The target is a STAS/SEC14 domain-containing protein from Bdellovibrionales.

Target sequence: MKGVTMHDIVENQGSYLGIRLAGTIDQEEYKNLMNRLRTKLKTFDHIDLLVDFTDCDRITLGALWEDLKFDLQNFRAVRNFAIVGNSDKLKMLDPLSEPFVSGEAKFFKKEDEDKARKWVH

Starting binder sequence: MIFALFFPLEPEPPDKEELEKEAKEYYEKIKDDEEFLEKFLEALEESIEKLEKQKEYLDEIEDENAEELKEAIDLIIDFLEDVKEKFEEWKKEQ

The predicted pose of the binder on its target:
């Protein structure tokens, strides 16, 4: 049964934001996520971001536009980016994310989520 | 950050007219900051190059999702190239 699409704010503290993605993330859902980041940037100079992709199945092309639009408006505003999940394909995120972050991007397996949270701070 | 690049993409294109309008609005905001514009265009080029290399890697391995990922990568490359071309066109018209 397809139909559950969401992001959850797991932790929101200071410049840090922890997010969990599930299901298919479409343009509207991704726009909502980006708006949360925009709101945080009204107070902080940067965001340290952790995204848990473990239960994320697909992302739409419309969501990609929302991501690129955020990057056009807030280039390198994400400092450290922790990528959490179980798929080895997520390791591609390190080199692909590096041009768009001001700090570092790093992949962690789901079992190492606590390490990811400590590292990203 | 382009973390959306890393999953099978469903081909749900954005509205082309709205996309161009939004891209033009942003271009107008940053066009006078030449260093920022250059770095953004460099990031787009670097991302396209890395995606092309990832496609080559997927050709070398046996992965059940390899063909779907290559199709998604092609969509992303086309999209990034369109944005880059528009910015370069607008820069030339200035």
């Amino acid at each position: 049964m397809k139909g559950v699409t969401m992001h959850d704010i797991v932790e929101n503290q200071g410049s840090y934001l922890g997010i969990r993605l599930a299901g298919t993330i479409d343009q509207e859902e991704y726009k909502n996520l980006m708006n949360r980041l925009r709101t945080k940037l009204k107070t902080f100079d940067h965001i340290d971001l952790l995204v848990d992709f473990t239960d994320c199945d697909r992302i739409t092309l419309g969501a990609l536009w929302e991501d690129l639009k955020f990057d056009l408006q807030n280039f390198r505003a994400v400092r450290n980016f922790a990528i959490v999940g179980n798929s080895d394909k997520l390791k591609m995120l390190d080199p692909l994310s590096e041009p768009f972050v001001s700090g570092e991007a790093k992949f962690f397996k789901k079992e190492d989520e606590d390490k990811a949270r400590k590292w990203v701070h | 950050m382009i973390f959306a690049l890393f999953f099978p993409l469903e081909p749900e294109p954005p509205d082309k007219e709205e996309l161009e309008k939004e891209a033009k609005e942003y271009y107008e905001k940053i066009k006078d900051d030449e260093e920022f514009l250059e770095k953004f265009l460099e990031a787009l080029e670097e991302s396209i190059e890395k995606l092309e290399k990832q496609k080559e890697y997927l050709d070398e391995i046996e992965d059940e999702n390899a063909e779907e990922l290559k199709e998604a990568i092609d969509l992303i490359i086309d999209f990034l190239e369109d944005v880059k071309e528009k910015f370069e066109e607008w820069k030339k018209e200035q």

All structures and binding changes described here are computed predictions, not laboratory measurements.

## Variant 1

What happens when the starting binder takes A4L + Y26F, in helices 1 and 2?

Result: Predicted affinity is about the same, so the starting design stays. Binder L4 keeps target I59 and trades L64 for F53. Without its hydroxyl, binder residue 26 loses a hydrogen bond to the target's L72 backbone, but its ring adds a contact with target F75. Gains and losses may cancel.

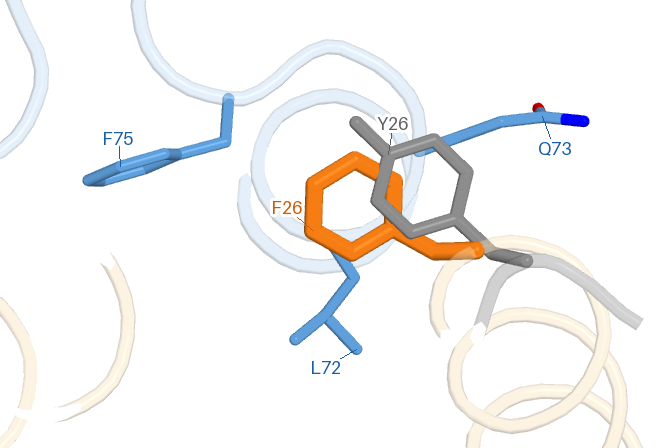
Binder mutation Y26F, with the old side chain in gray, the new one in orange, and target L72, Q73 and F75 in blue. Dashes in these pictures mark polar contacts in a single prediction; the text follows the consensus of the predictions, so the two can differ.

## Variant 2

How does the binder respond to F36M + I76N, in helices 3 and 4?

Result: It performs about as well in silico, and neither mutation is kept. Binder M36 lacks the phenylalanine's contact with target F75, while binder N76 still touches target L64. Neither original side chain seems essential at this stage.

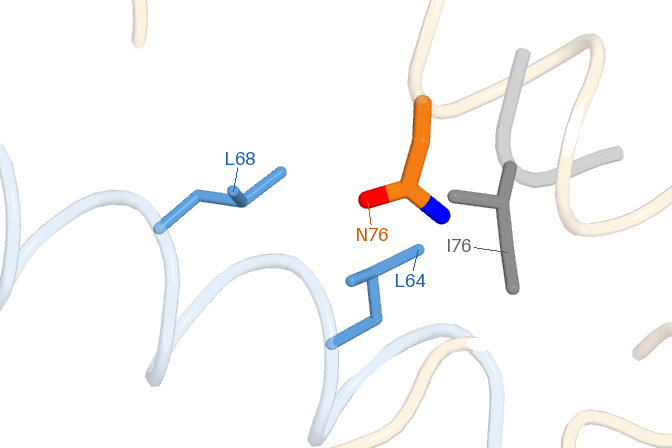
Binder mutation I76N beside target L64 and L68.

## Variant 3

What follows from F6L + F36I + D63G, in binder helix 1, helix 3 and a loop?

Result: The variant is predicted to bind more weakly and is dropped. Originally, binder F6 lies against target M92, L93 and L96, binder F36 meets target F75, and binder D63 forms a salt bridge with target K89. The variant cannot be placed reliably on the target, so which change matters is unclear.

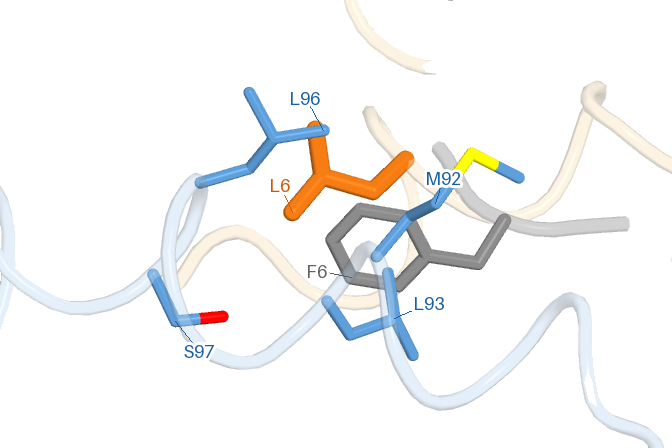
Binder mutation F6L with target M92, L93, L96 and S97.

## Variant 4

Does L9V + E10Q, where a binder loop runs into its strand, make a difference?

Result: Expected affinity hardly changes, and the starting design remains. Binder V9 loses the leucine's contact with target T60. Binder Q10 still touches target R58, but the salt bridge is gone, as is a backbone hydrogen bond to target L61. These interactions apparently contribute little here.

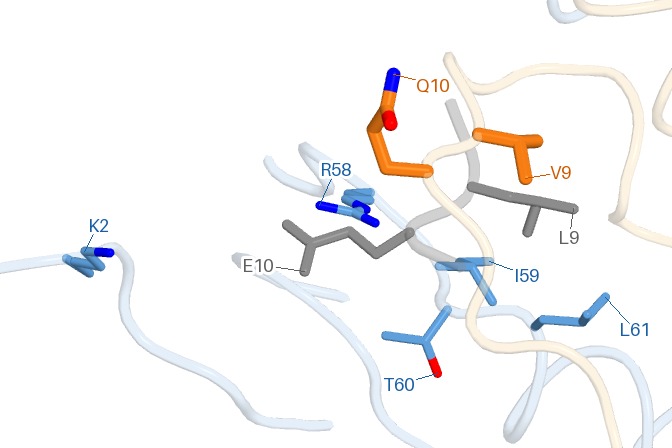
Binder mutations L9V + E10Q near target R58, I59, T60 and L61.

## Variant 5

What is the effect of P11V + A23I, in the binder's strand and helix 2?

Result: The pair is expected to enhance affinity greatly, making this the best design so far. Neither old residue has a stable target contact, whereas binder V11 reaches target L61 and binder I23 rests on target W65. The binder also shifts, bringing its F6 against target F53 and F81. Covering more hydrophobic surface with branched side chains plausibly explains the gain, though each mutation's share is unknown.

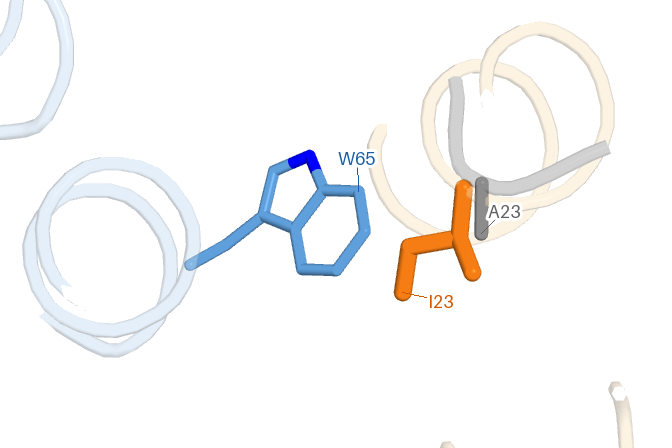
Binder mutation A23I next to target W65.

## Variant 6

With V11 and I23 in place, how does the binder fare with F6V + I23L + I76K, in helices 1, 2 and 4?

Result: It underperforms in silico and is set aside. Binder F6 sits among target F53, F81, I83, L90 and L93, but in the shifted variant valine only grazes target L93 and L96. Binder L23 and K76 still meet target W65 and L64, respectively. Losing the ring is a likely cause, although a charge beside a leucine may also cost something.

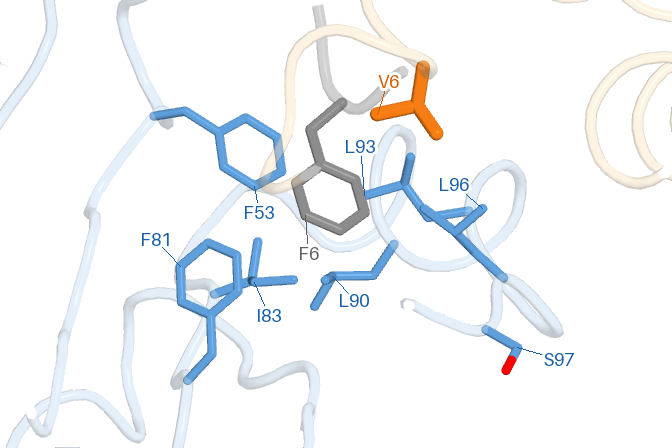
Binder mutation F6V with target F53, F81, I83, L90, L93 and L96.

## Variant 7

What does I2L + K39F + D63H do, in binder helix 1, helix 3 and the loop after it?

Result: This variant is predicted to bind more tightly, and all three mutations are carried forward. Binder K39 has no lasting contact, while F39 lies against target L72 and F75, a nonpolar patch suited to a ring. Binder residue 2 leaves target F100 and makes backbone hydrogen bonds to target D67 and D71. Binder residue 63 touches target M92 either way. The new ring is an appealing explanation, but it is not tested alone.

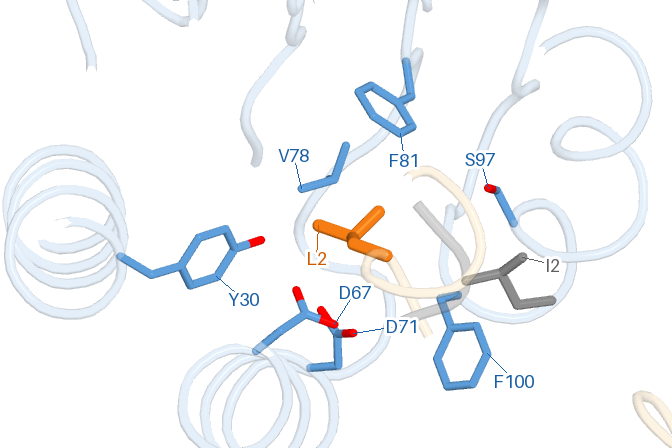
Binder mutation I2L among target Y30, D67, D71 and F100.

## Variant 8

How does F40L + F79M, in binder helices 3 and 4, compare with the best design so far?

Result: It is expected to reduce affinity sharply and is rejected. Beforehand, binder F40 contacts target W65, L68 and L72, and binder F79 contacts target L61, L64 and W65. No dependable arrangement emerges for the variant, so its contacts are unknown. Leucine and methionine are still hydrophobic, which suggests that the size or flat shape of at least one ring matters.

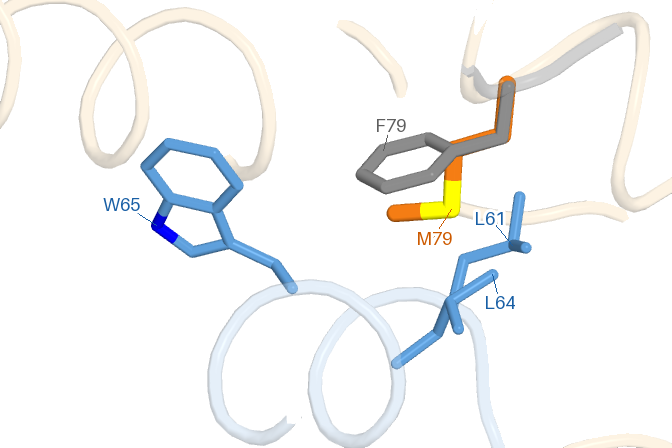
Binder mutation F79M, overlaid on the earlier design's pose, with target L61, L64 and W65.

## Variant 9

What about N65E + F79V, in a binder loop and helix 4?

Result: Much weaker binding is predicted, so neither mutation stays. Binder V79 no longer reaches target L61, L64 or W65. Binder N65 rests on target K89, whereas E65 only brushes target K89 and M92, despite carrying a charge opposite to the lysine's. Together with variant 8, this points toward binder F79 as an anchor, without isolating it.

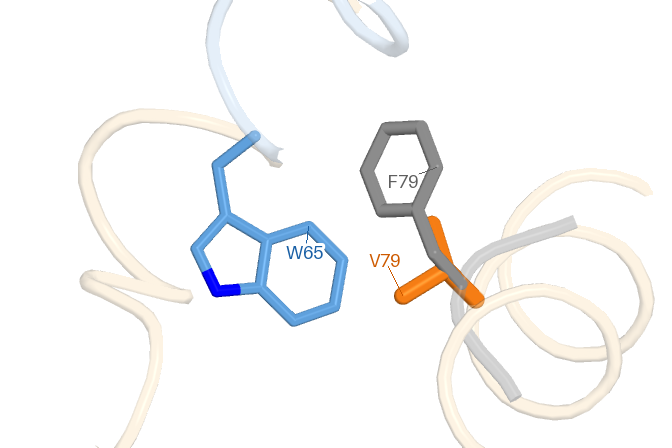
Binder mutation F79V with target W65.

## Variant 10

What comes of P8Y + E10D, in and just before the binder's strand?

Result: The variant underperforms the best design so far in silico and is discarded. Binder P8 has no regular contact, and the bulky Y8 merely skims target I59. Binder E10 pairs with the backbone of target I59, but D10 loses that hydrogen bond and hardly meets target R58. Aspartate favors strands less and proline restricts the backbone, so either change could disturb the local shape.

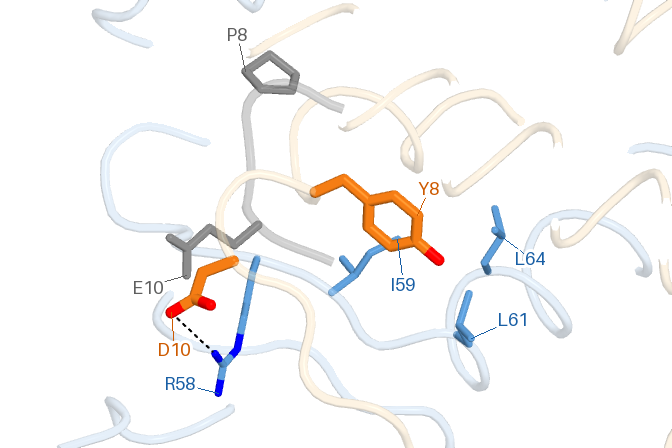
Binder mutations P8Y + E10D near target R58, I59, L61 and L64.

## Variant 11

How do the charged side chains of L2D + F3K + Y57E, in binder helices 1 and 3, affect the prediction?

Result: They are expected to reduce affinity and are not adopted. Binder L2 and F3 make backbone hydrogen bonds to target D67 and touch target D71 and Y30, respectively, while binder Y57 lies on target M92. None of the replacements holds a contact. Charges are costly to bury, and binder D2 may also be repelled by the target's aspartates.

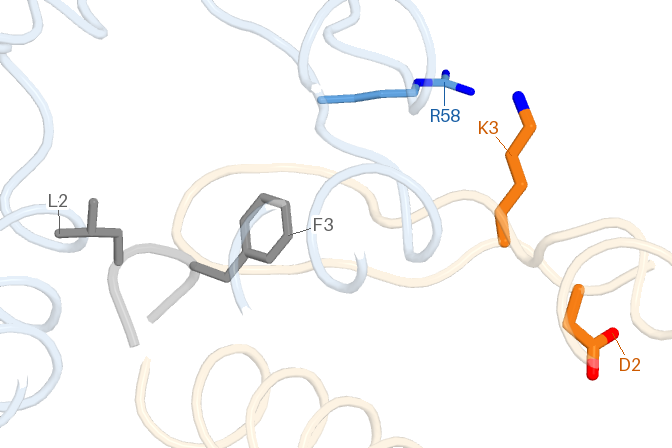
Binder mutations L2D + F3K with target R58.

## Variant 12

Does L19V + L58F, in binder helices 2 and 3, change the picture?

Result: The variant is about level in silico, and the best design so far stands. The shorter binder V19 gives up target G62 but keeps target L61 and W65. Binder F58 touches target M92 just as leucine does. The main hydrophobic contacts at both positions survive, which may be why little changes.

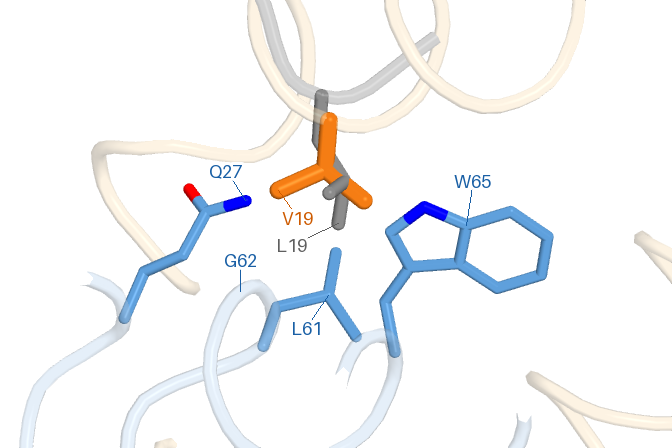
Binder mutation L19V beside target Q27, L61, G62 and W65.

## Variant 13

What happens when V11P + I23A restores the starting residues in the binder's strand and helix 2?

Result: The binder is predicted to bind far more weakly, so it keeps V11 and I23. Binder P11 loses the valine's contacts with target I59 and L61. Binder A23 still touches target W65, though with less surface to offer, and binder L19 slips off that tryptophan. This mirrors variant 5 and supports the pair's value, again without separating its members.

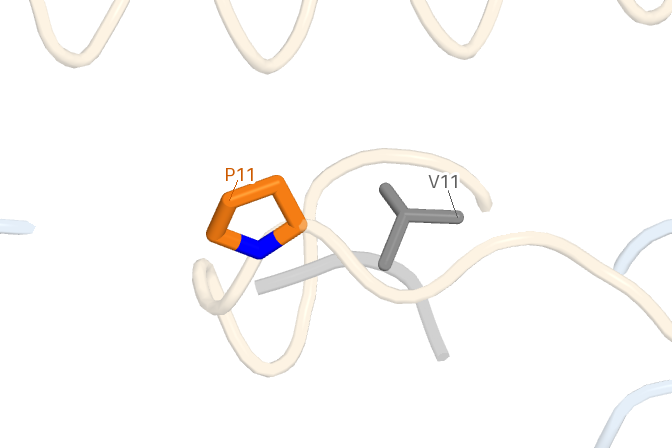
Binder mutation V11P, with the old binder overlaid on the new pose.

## Variant 14

How does F3L + L5K, both in binder helix 1, turn out?

Result: Affinity is expected to stay much the same, and the pair is not retained. Binder L3 keeps target Y30 and nestles against target I59, L64 and D67, though the backbone hydrogen bond to D67 goes. Binder L5 only grazes target F53 and L93, while K5 lies along target I83. An aliphatic side chain seems able to stand in for the ring at binder position 3.

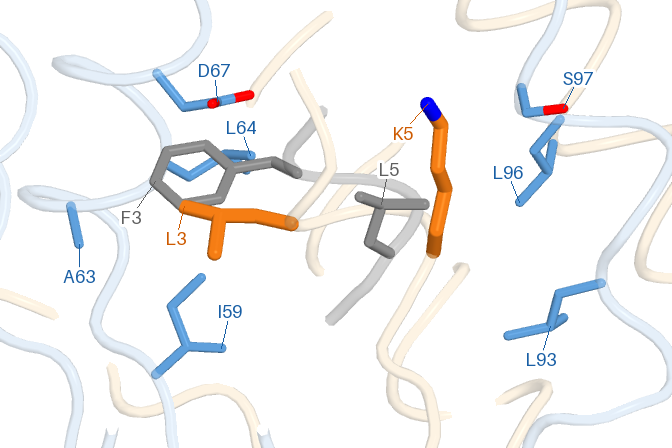
Binder mutations F3L + L5K with target I59, L64, D67, L93 and L96.

## Variant 15

What is the outcome of K50R + Q54K, a turn apart on binder helix 3?

Result: The variant outperforms the best design so far in silico and takes its place. Binder R50 keeps the lysine's contact with target P99 and adds target L96. Binder residue 54 leaves target L96 and hydrogen bonds to the backbone of target D94. Long basic side chains may suit this target loop because their stems cover nonpolar groups while their tips can reach backbone carbonyls. Either mutation could be responsible.

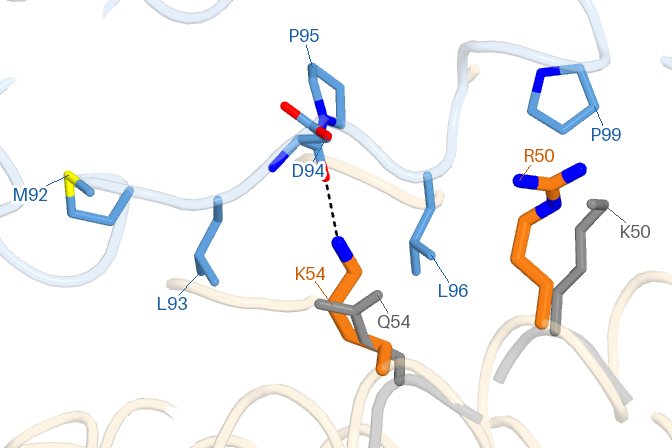
Binder mutations K50R + Q54K along target D94, P95, L96 and P99.

## Variant 16

Building on that design, what does L2I + F7E + I23N do in binder helices 1 and 2?

Result: A large drop in affinity is predicted, and the variant is dropped. Binder I2 loses target Y30 but keeps a backbone hydrogen bond to target D67, and binder residue 7 has no firm contact before or after. Binder N23 still touches target W65 and even hydrogen bonds to it. The contacts do not readily explain so large a loss, though an amide may be a poor substitute for nonpolar packing on tryptophan.

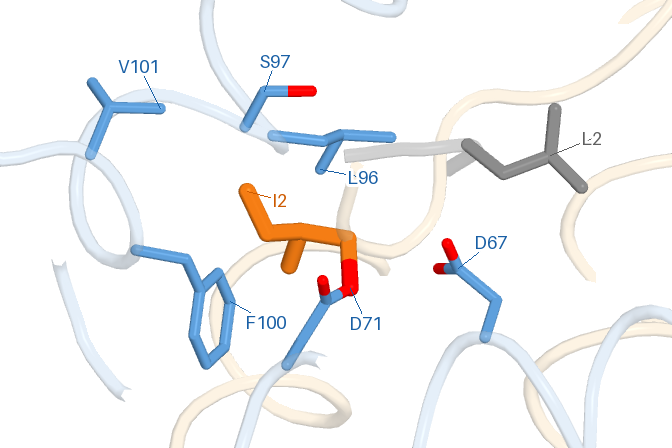
Binder mutation L2I near target D67, D71, S97 and F100.

## Variant 17

How does the binder fare with E22Q + N65A + F79N, in helix 2, a loop and helix 4?

Result: It underperforms by a wide margin in silico and is not kept. Binder Q22 preserves a hydrogen bond to target Q27 and removes a negative charge near target E66, while binder A65 still meets target K89. Binder N79, however, scarcely reaches target L61 and loses target L64 and W65. As in variants 8 and 9, removing the F79 ring is the leading suspect.

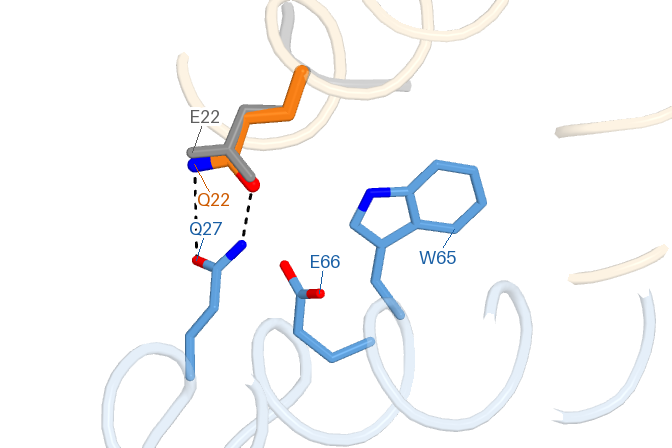
Binder mutation E22Q with target Q27, W65 and E66.

## Variant 18

What does E22Q + A43V, in binder helices 2 and 3, bring?

Result: Predicted binding is essentially unchanged, so neither mutation is adopted. Binder Q22 again keeps its bond to target Q27 without the like charge near target E66. Binder V43 adds target F100 to the alanine's contact with target L72, with no evident benefit. The tolerance of E22Q here suggests that it is not behind the loss in variant 17.

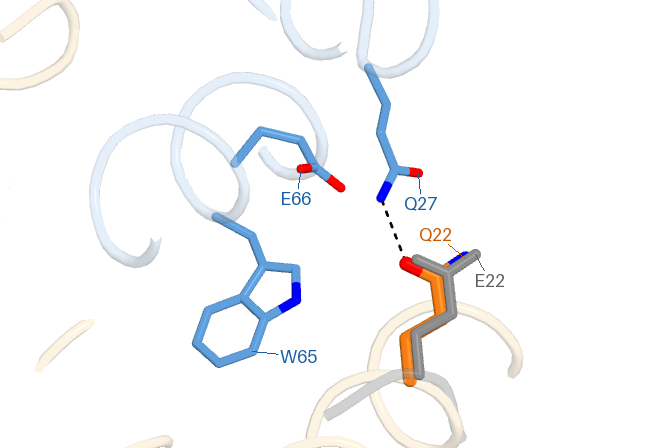
Binder mutation E22Q beside target Q27, W65 and E66.

## What this target wants

The best design overall is variant 15, which carries I2L + P11V + A23I + K39F + K50R + Q54K + D63H. It is predicted to bind far more tightly than the starting binder, with a confidently modelled interface.

Final binder sequence: MLFALFFPLEVEPPDKEELEKEIKEYYEKIKDDEEFLEFFLEALEESIERLEKKKEYLDEIEHENAEELKEAIDLIIDFLEDVKEKFEEWKKEQ

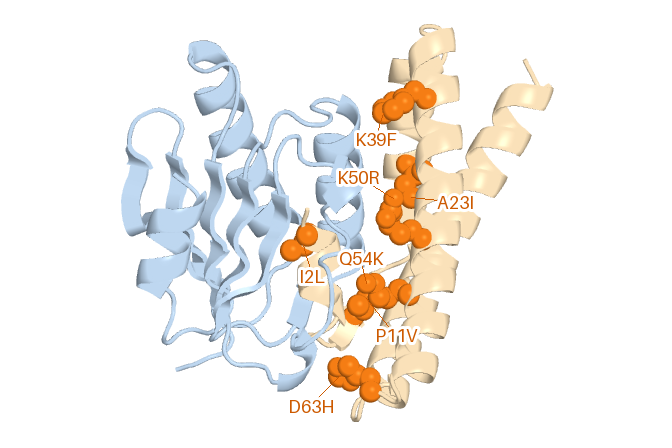
The whole final complex, with the target in pale blue, the binder in pale orange, and side chains that differ from the start as orange spheres.

The predictions favor broad hydrophobic coverage of target L61, L64, W65, L68, L72 and F75. The binder supplies it through aromatic F79, F40 and F39 and aliphatic L19 and I23. Binder V11 and I23 are strongly favored as a pair, although V11 has no stable contact in the final model. Since mutations always come in groups, individual roles remain inferences.

At the binder's N-terminus, the predictions favor nonpolar residues at positions 2 and 3, with nearby backbone groups bonding to target D67 and D71. Along target D94 to P99, they favor the long, basic binder pair R50 and K54.

They disfavor variants that replace binder F79 with something smaller or polar, put alanine or asparagine at position 23, place charges at positions 2 and 3, or combine P8Y + E10D. Variants that shrink binder F6 also fare worse, though its contacts do not persist in the final model. An extra contact or the removal of a like charge does not necessarily improve predicted affinity.